Side-chain replacements in a minibinder against a bacterial PIN domain nuclease

The starting design was a helical minibinder of 93 residues, set against a mostly helical face of a bacterial PIN domain nuclease.

Target sequence: MIAIDTNVVVRFLTRDDERQYAKAFQMIRNAPRIFLSDTVILETEWVLRHAYGFSSKEIHSAMTALFGLENIVLRDARALSAALAWYMAGSDFADALHLALCAHCQELFTFDKAFFRHIGTKSKCPVRLL

Starting binder sequence: MSLSSSRKEELLELARLVSAVLNDGGFEALEDAIGDKFLVFMLAQLALLYRNKASDEVIAQQAKDVKKAIEKLSPEEKKKVDELWEEFEKKRQ

Backbone model:
């Protein structure tokens, strides 16, 4: 099983460098199993939004399609699925992923009122204001 | 990768159609119709490029690669995809 970093993912998604895209395409097409870490996924969303100006809807579709490839391996696909659902509903992606990774916890405390308002207490791990 | 004007316009029109389908919630229907997950990804990627200011040359090249992959679908898969295109074209008008 191999891993790829954020730069490879971004080149593969955006095709903004044809030579690097061709290399990324061949690797992703031919490798039997490719691991994407939570930190690479988090960084990918940030890069696509800030460096490329993509909307959250466009990023959600691109990431969902990428994770749907048969050879992509995620650390916790259920957590990522939950994070993507909150993201599509309007939550910041970092907040959504942090919360998804806390599903075994009783509560997630935050100072962020917007995070609390978007999620509330409906999650498996309720979000609480300090 | 140089394309004639007429061929480039055809490829850009395919990209526009794919983008419209995916923007209107057609992703799940395409995923259900197409067994090749890599082709589903290529369609999502084409829509992303079209909506987000990629050059016409990059969009046309991706659309060309997508068109070649669609041509390799089974007759059953092609029929379902063609029905989706027609359905979404009617909504657009």
């Amino acid at each position: 099983m191999i891993a790829i970093d954020t730069n490879v993912v971004v080149r593969f998604l955006t095709r903004d460098d044809e030579r690097q895209y061709a290399k990324a395409f061949q690797m992703i097409r031919n490798a039997p199993r490719i691991f994407l870490s939570d930190t690479v996924i988090l960084e990918t969303e940030w890069v696509l939004r800030h460096a490329y100006g993509f909307s959250s809807k466009e990023i959600h579709s691109a990431m969902t399609a990428l994770f749907g490839l048969e050879n992509i391996v995620l650390r916790d696909a259920r957590a990522l699925s939950a994070a993507l659902a909150w993201y599509m509903a309007g939550s910041d992606f970092a907040d959504a992923l942090h919360l998804a990774l806390c599903a075994h916890c009783q509560e997630l405390f935050t100072f962020d009122k917007a995070f609390f308002r978007h999620i509330g207490t409906k999650s498996k791990c309720p979000v609480r204001l300090l | 990768m140089s394309l004639s004007s007429s061929r480039k316009e055809e490829l850009l029109e395919l990209a526009r159609l794919v983008s419209a389908v995916l923007n209107d919630g057609g992703f799940e229907a395409l995923e259900d119709a197409i067994g090749d997950k890599f082709l589903v990804f290529m369609l999502a990627q084409l829509a992303l490029l079209y909506r987000n200011k990629a050059s016409d040359e990059v969009i046309a090249q991706q659309a060309k690669d997508v068109k070649k992959a669609i041509e390799k679908l089974s007759p059953e898969e092609k029929k379902k995809v063609d029905e989706l295109w027609e359905e979404f074209e009617k909504k657009r008008q």

All structures and binding outcomes described here were computed, reflecting how good an interface was predicted to be, and none was tested by experiment.

Binder helix 3 supplied most of the interface. Its Phe38 lay against target Phe12, Phe25, Arg29 and Leu69, and its Phe41 against target Phe12, Leu13, Ala65 and Leu66. Further along, Gln45 hydrogen-bonded to the backbone of target Phe12, Leu48 met target Phe54 and Glu58, and Arg51 formed a salt bridge with that glutamate. On one flank, binder Asn23 made a backbone hydrogen bond with target Lys57, and binder Phe27 covered target Thr64 and Ala65. On the other, binder helix 4 gathered Val58, Gln61, Gln62 and Asp65 around target Arg15.

Each mutant was made from the working design, meaning the best design so far, and compared with it. Replacements always refer to the binder.

1. Leu49Asn left predicted binding about the same and was not kept. In helix 3, asparagine rested on target Thr14 as leucine had, although binder Gln61 and Gln62 lost contact with target Arg15. This spot beside a polar loop apparently did not require a hydrophobic side chain.

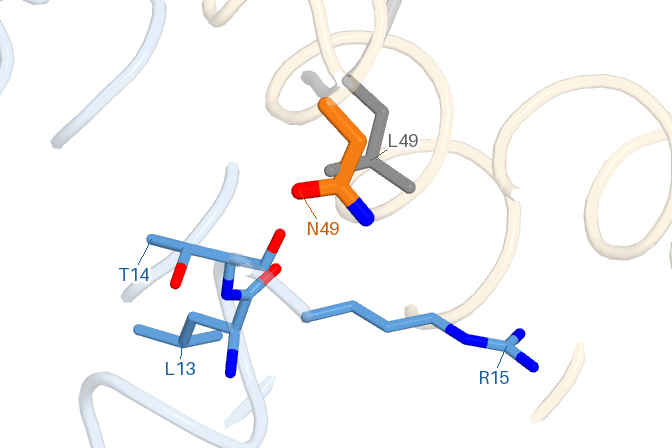
Leu49Asn beside target Leu13, Thr14 and Arg15, with the old side chain in gray, the new one in orange and target residues in blue. Here and below, any dashes link polar atoms that lie close in one sampled model; some don't hold up in repeat predictions, and the text doesn't count them.

2. Phe38Trp was predicted to strengthen binding and entered the working design. The larger ring retained target Phe12, Arg29 and Leu69 and exchanged Phe25 for Ile28, while binder Leu48 reached target Leu13. The indole probably covered this largely hydrophobic patch better, outweighing contacts lost at target Thr14 and Arg15, including the salt bridge from binder Asp65.

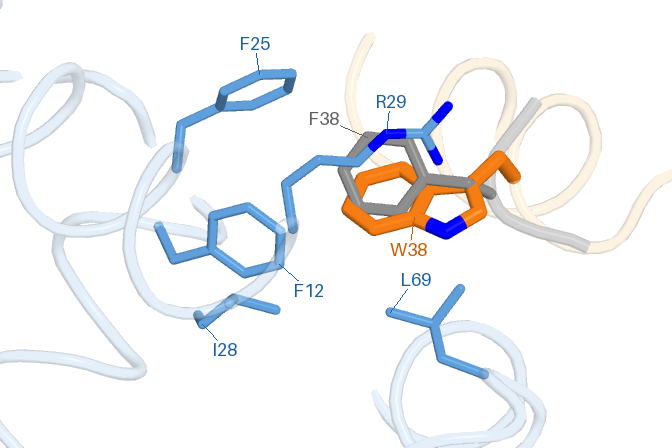
Phe38Trp among target Phe12, Phe25, Ile28, Arg29 and Leu69.

3. Trp38Ser, Phe41His and Leu49Tyr together brought a large predicted loss. The binder could not be placed reliably, so its new contacts were unknown. Exchanging both hydrophobic rings around target Phe12 and Leu69 for smaller, more polar groups was a likely cause, though the replacements could not be judged separately.

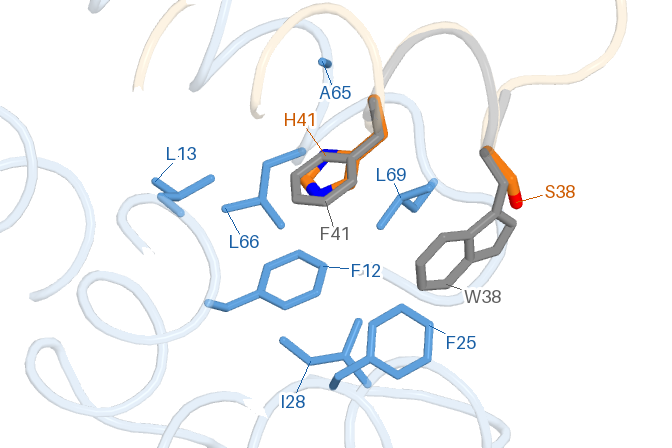
Phe41His and Trp38Ser with target Phe12, Leu13, Ile28, Ala65 and Leu69.

4. With Lys37Trp and Leu48Phe, predicted binding was much weaker, and no trustworthy arrangement of the complex emerged. Binder Lys37 had only grazed target Gly68 and Leu69, whereas Leu48 had fitted among target Leu13, Phe54, Glu58 and Ala62. A rigid ring may have crowded that site, but the tryptophan could also have contributed.

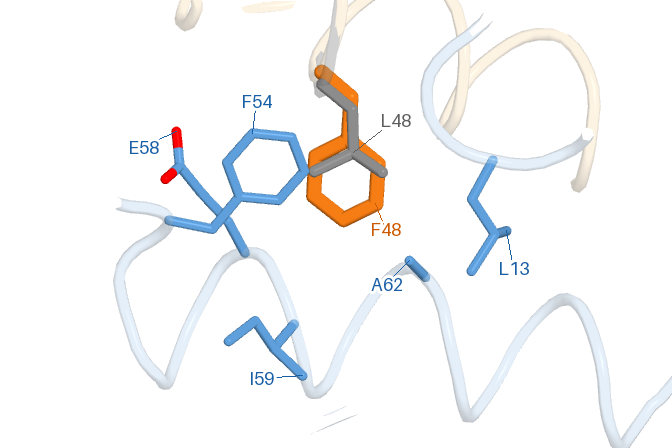
Leu48Phe with target Leu13, Phe54, Glu58, Ile59 and Ala62.

5. The combination of Phe41Lys, Ala44Val and Val58Leu was computed to be unfavorable. Lys41 hydrogen-bonded to target Tyr21 and the Phe12 backbone, but gave up the ring's packing against target Leu13, Ala65, Leu66 and Leu69. Val44 sat more fully on target Ser61, Ala62 and Ala65, and Leu58 lost target Glu18. Putting a charge in place of a central hydrophobic ring seemed the likeliest cost.

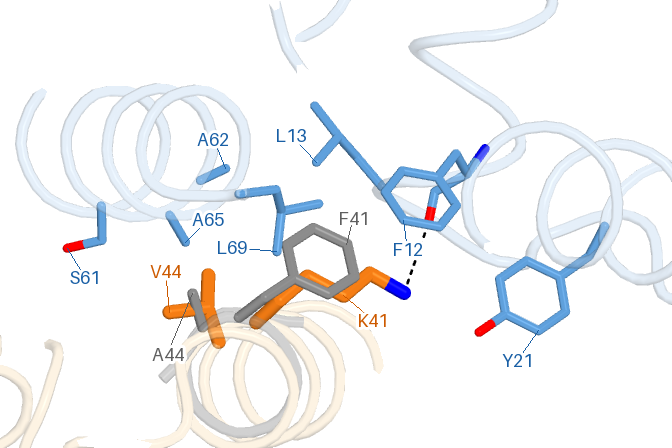
Phe41Lys and Ala44Val near target Phe12, Tyr21, Ser61, Ala62 and Ala65.

6. Phe27Tyr and Glu31Thr, both in helix 2, had a negative predicted effect. Tyrosine kept target Thr64 and hydrogen-bonded to the backbone of target Ala65, but no longer packed against that alanine or target Ser61. Thr31 lost the glutamate's faint contact with target Thr64. The new bond may not have repaid the lost packing.

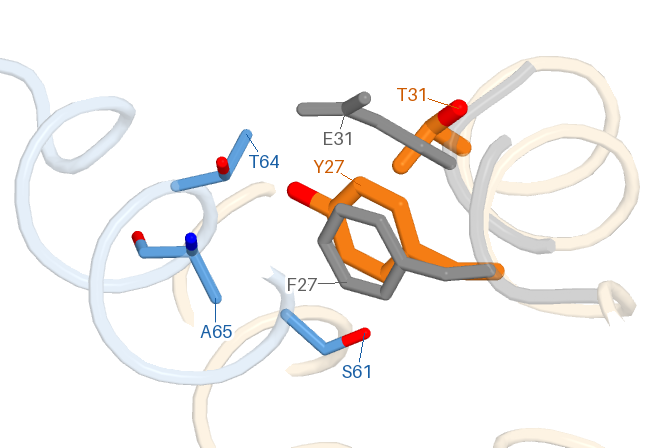
Phe27Tyr and Glu31Thr beside target Ser61, Thr64 and Ala65.

7. Leu22Tyr, Leu48Phe and Gln62Leu were predicted to weaken binding greatly, leaving no dependable model of the contacts. Binder Leu22 had made no lasting contact, and leucine at 62 could not reproduce glutamine's side-chain hydrogen bonding to target Arg15. Leu48Phe had now appeared in two large predicted losses, which suggested crowding without isolating it.

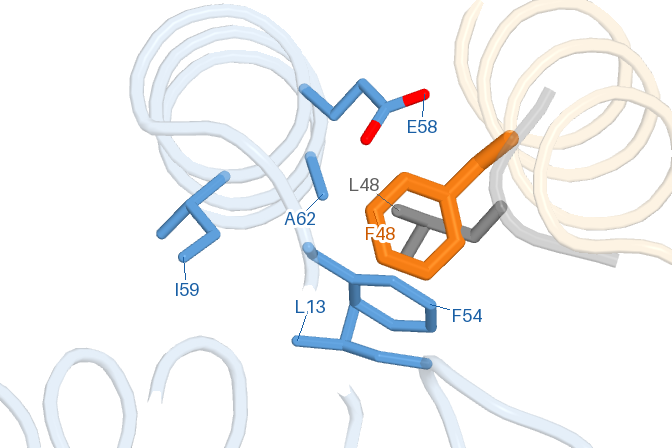
Leu48Phe shown against target Leu13, Phe54, Glu58 and Ala62.

8. Phe27His with Lys37Arg gave a predicted loss. Histidine stayed on target Thr64 and Ala65 and replaced packing at target Ser61 with a hydrogen bond, while arginine settled against target Gly68. As in mutant 6, a more polar ring at 27 seemed a poorer match for this helix surface, although a second replacement again clouded the comparison.

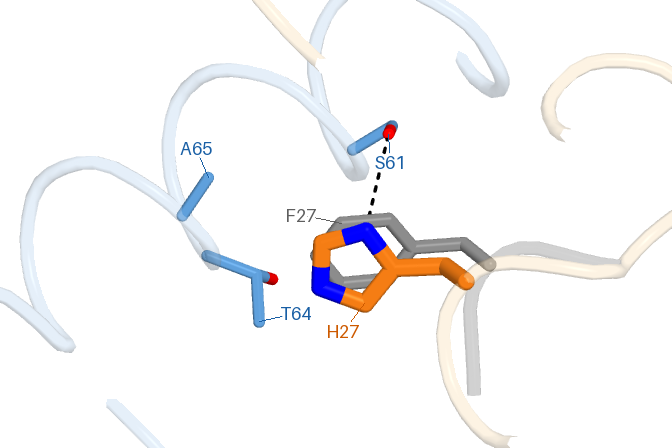
Phe27His next to target Ser61, Thr64 and Ala65.

9. Asn52Gly with Gln62Thr gave a predicted gain, and both were carried forward. In the loop after helix 3, asparagine had leaned on target Tyr52 and Phe54, whereas glycine only brushed the latter. Threonine preserved the hydrogen bond to target Arg15, and binder Leu49 regained target Thr14. These contacts did not readily explain the gain; glycine may have eased the turn of the loop.

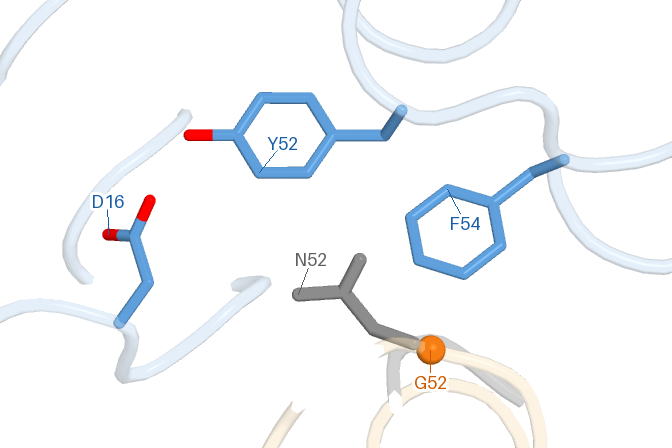
Asn52Gly near target Asp16, Tyr52 and Phe54.

10. Asn23Tyr and Phe41Ile made predicted binding weaker. Tyr23, in helix 1, lay on target Glu58, but the backbone hydrogen bond with target Lys57 disappeared. Isoleucine kept most of the phenylalanine's partners yet missed target Leu13, and contacts with target Thr14, Glu18 and Thr64 fell away elsewhere. Hydrophobicity without the ring's reach may have been insufficient at 41.

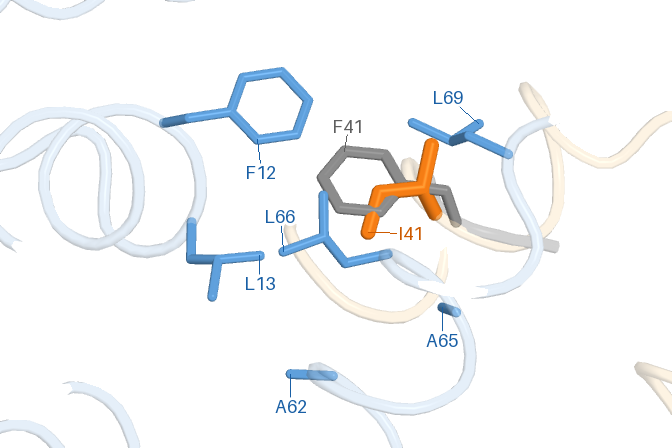
Phe41Ile among target Phe12, Leu13, Ala65, Leu66 and Leu69.

11. For Ala44Lys with Leu49Tyr, the predicted effect was strongly negative. Lysine lay against target Ala65, and tyrosine added packing and a backbone hydrogen bond at target Leu13. Binder Phe27, however, came away from target Ser61, Thr64 and Ala65 altogether. The extra bulk on helix 3, perhaps the long lysine in an alanine's space, may have displaced it.

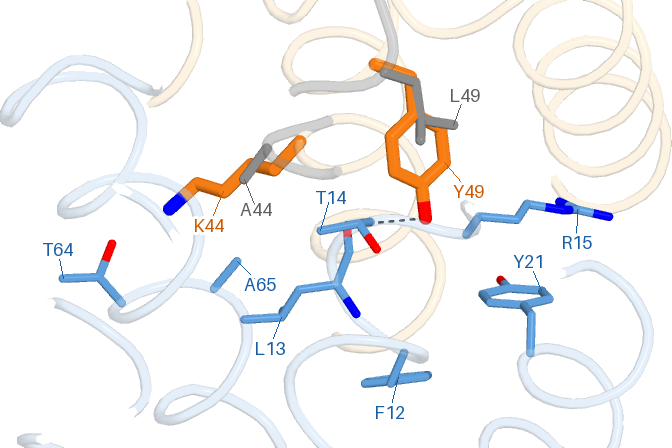
Leu49Tyr and Ala44Lys with target Leu13, Thr14, Arg15, Thr64 and Ala65.

12. Gly52Arg was neutral for predicted binding, so glycine stayed. Where glycine had scarcely reached target Phe54, arginine packed against target Thr14, Asp16 and Phe54 and hydrogen-bonded to the backbone of target Thr14 and Arg15. The cost of ordering and desolvating a long, charged side chain may have cancelled the benefit.

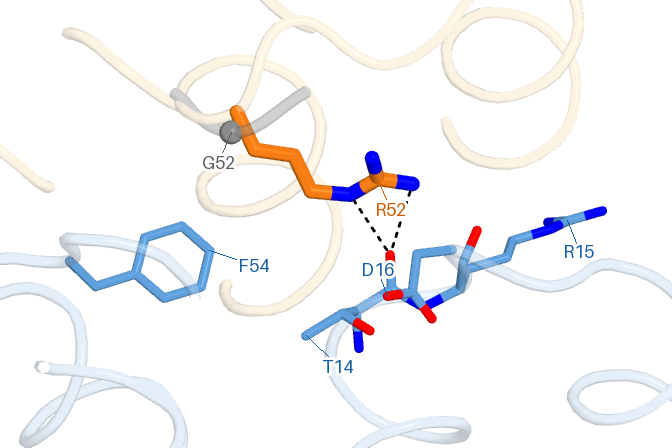
Gly52Arg beside target Thr14, Arg15, Asp16 and Phe54.

13. Met1Gln, Lys37Gly and Val58Thr were computed to be unfavorable together. Binder position 1 had no stable contact either way. Gly37 lost the lysine's packing on target Gly68, and Thr58 kept target Arg15 but lost Glu18. Thinner packing could have explained the result, as could glycine's tendency to destabilize a helix.

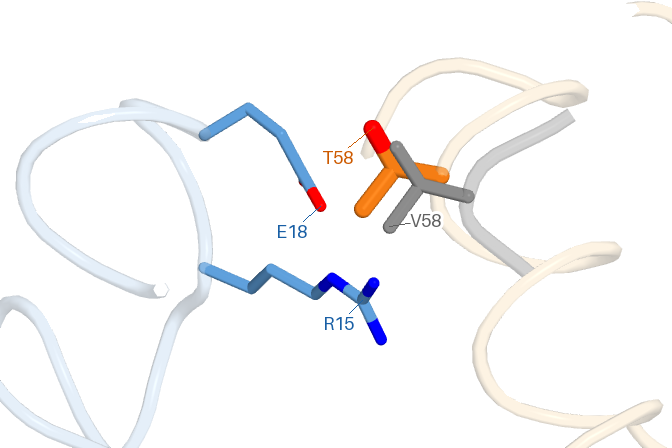
Val58Thr with target Arg15 and Glu18.

14. Trp38Phe with Met42Ala was predicted to weaken binding. The smaller ring held target Arg29 and Leu69 but let go of Phe12, Phe25 and Ile28, while neither residue at binder position 42 engaged the target steadily. This agreed with mutant 2 in favoring tryptophan, although removing the neighboring methionine might also have mattered.

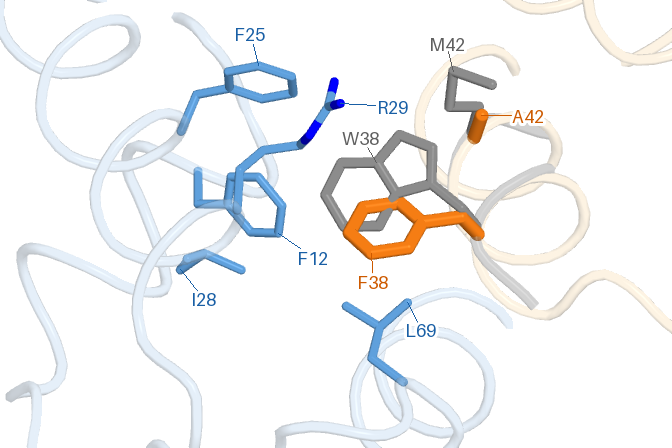
Trp38Phe and Met42Ala near target Phe12, Phe25, Ile28, Arg29 and Leu69.

15. Ala15Gln, Phe41Tyr and Val58Thr produced a large predicted loss. Tyrosine retained all the phenylalanine's partners and added hydrogen bonds to the backbone of target Phe12 and Leu13. Binder position 15 stayed off the interface, and Thr58 again lost target Glu18. The contacts did not account for so large an effect, though accommodating a hydroxyl in the hydrophobic center may have been costly.

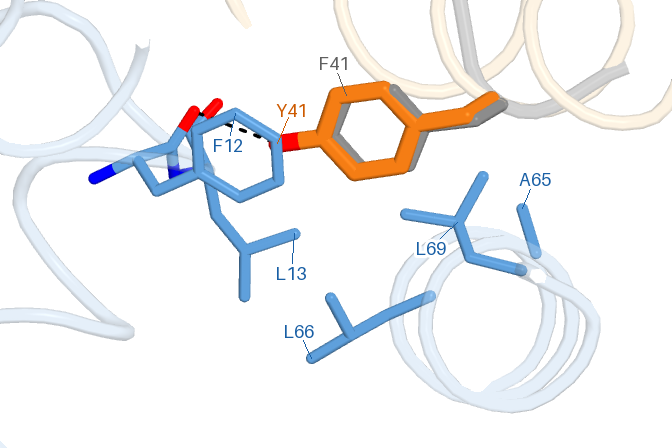
Phe41Tyr among target Phe12, Leu13, Ala65, Leu66 and Leu69.

16. After Phe27Met, Lys37Gly and Gly52Arg, predicted binding was weaker. Methionine made no lasting contact, and Gly37 only skimmed the target. Arg52 this time formed a salt bridge with target Glu58 and hydrogen bonds to the backbone of target Tyr52 and Gly53. Meanwhile binder Asn23 lost target Lys57, and binder Leu48 lost target Leu13 and Ala62. The added polar contacts apparently did not compensate.

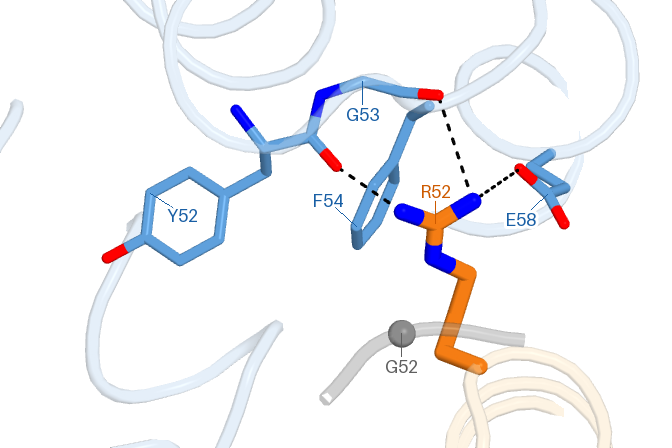
Gly52Arg with target Tyr52, Gly53, Phe54 and Glu58.

17. Phe27Met, Ala69Val and Lys72Gly had a negative predicted effect. Methionine reached target Ser61 and Ala65 but not Thr64, and binder positions 69 and 72 remained off the interface. A flexible chain may have covered the target helix less well than a flat ring, or the other replacements may have unsettled binder helix 4.

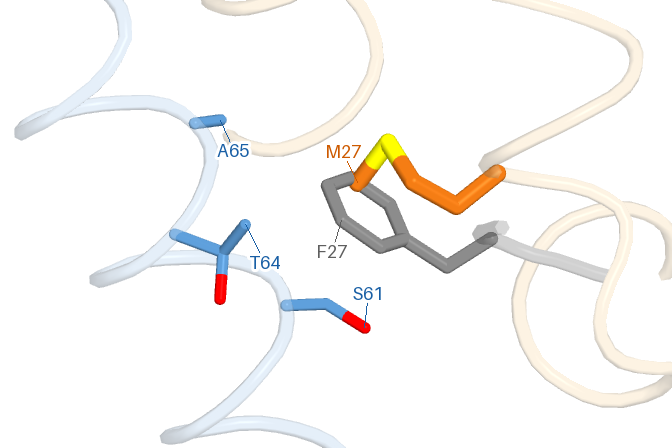
Phe27Met beside target Ser61, Thr64 and Ala65.

18. Lys37Pro, Met42Phe and Thr62Glu were computed to be favorable, and all joined the working design. Phe42 reached target Phe25, giving a previously idle position an aromatic partner. Glu62 turned the hydrogen bond with target Arg15 into a salt bridge, while Pro37 lightly touched target Gly68, Leu69 and Glu70. Binder Asn23 also gained hydrogen bonds to target Ser55 and Glu58. Both the ring and the charge pair plausibly helped, but neither was tested alone.

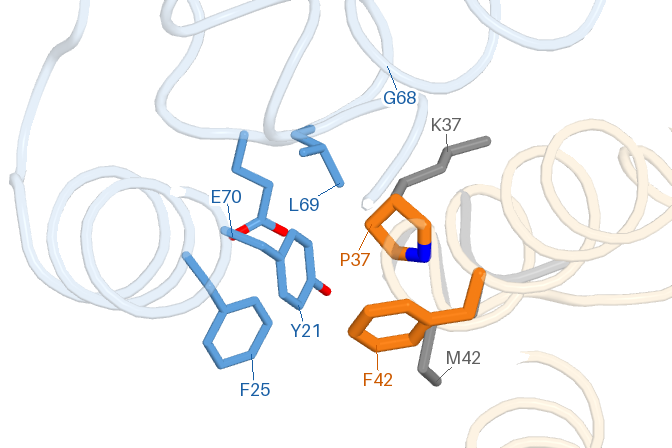
Lys37Pro and Met42Phe near target Tyr21, Phe25, Gly68, Leu69 and Glu70.

19. Gly52Arg, repeated in this new background, gave a predicted loss and was not adopted. Arginine again bonded to the backbone of target Thr14 and Arg15 and lay on target Asp16 and Phe54, but binder Leu49 lost target Thr14. Other contacts were gained, so the difference from mutant 12 had no clear explanation.

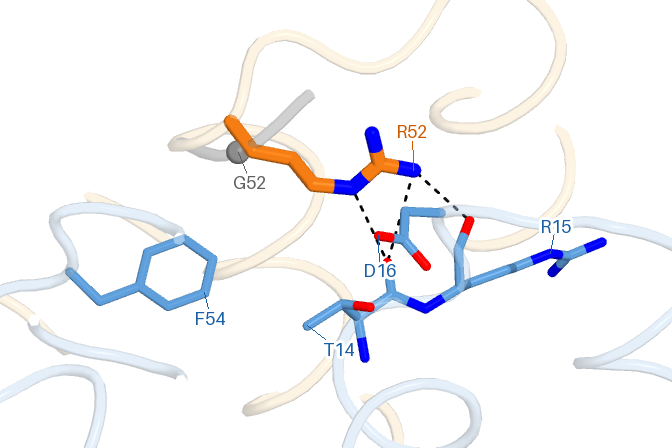
Gly52Arg alongside target Thr14, Arg15, Asp16 and Phe54.

The best design overall was mutant 18, which differed from the start by Lys37Pro, Phe38Trp, Met42Phe, Asn52Gly and Gln62Glu. Its predicted binding was much stronger than that of the starting design, and its interface was modelled with confidence.

Final binder sequence: MSLSSSRKEELLELARLVSAVLNDGGFEALEDAIGDPWLVFFLAQLALLYRGKASDEVIAQEAKDVKKAIEKLSPEEKKKVDELWEEFEKKRQ

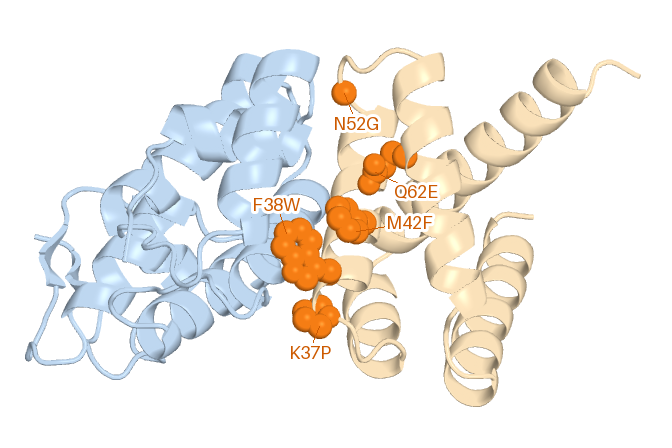
The whole final complex, with the target in pale blue, the binder in pale orange and side chains that differ from the start as orange spheres.

For this target, the predictions favored a hydrophobic core on binder helix 3: tryptophan at 38 against target Phe12, Arg29 and Leu69, phenylalanine at 41 against target Phe12, Leu13, Ala65, Leu66 and Leu69, and leucine at 48 beside target Leu13 and Phe54. Binder Phe27 extended this surface over target Ser61, Thr64 and Ala65, and binder Phe42 extended it to target Phe25. Only the advantage of Trp38 was isolated by a single replacement.

Around the core, the favored design matched charges, pairing binder Arg51 with target Glu58 and binder Glu62 with target Arg15. It used Asn23 and Gln45 for hydrogen bonds, rested Leu49 and Val58 against target Arg15, and kept Ala44 and Gly52 small. The predictions argued against arginine at binder position 52 and, on evidence from combined replacements, against polar or flexible substitutes at 27, 38 and 41, extra bulk at 44 and 48, glycine at 37 and threonine at 58. They generally favored preserving hydrophobic packing over trading it for new hydrogen bonds.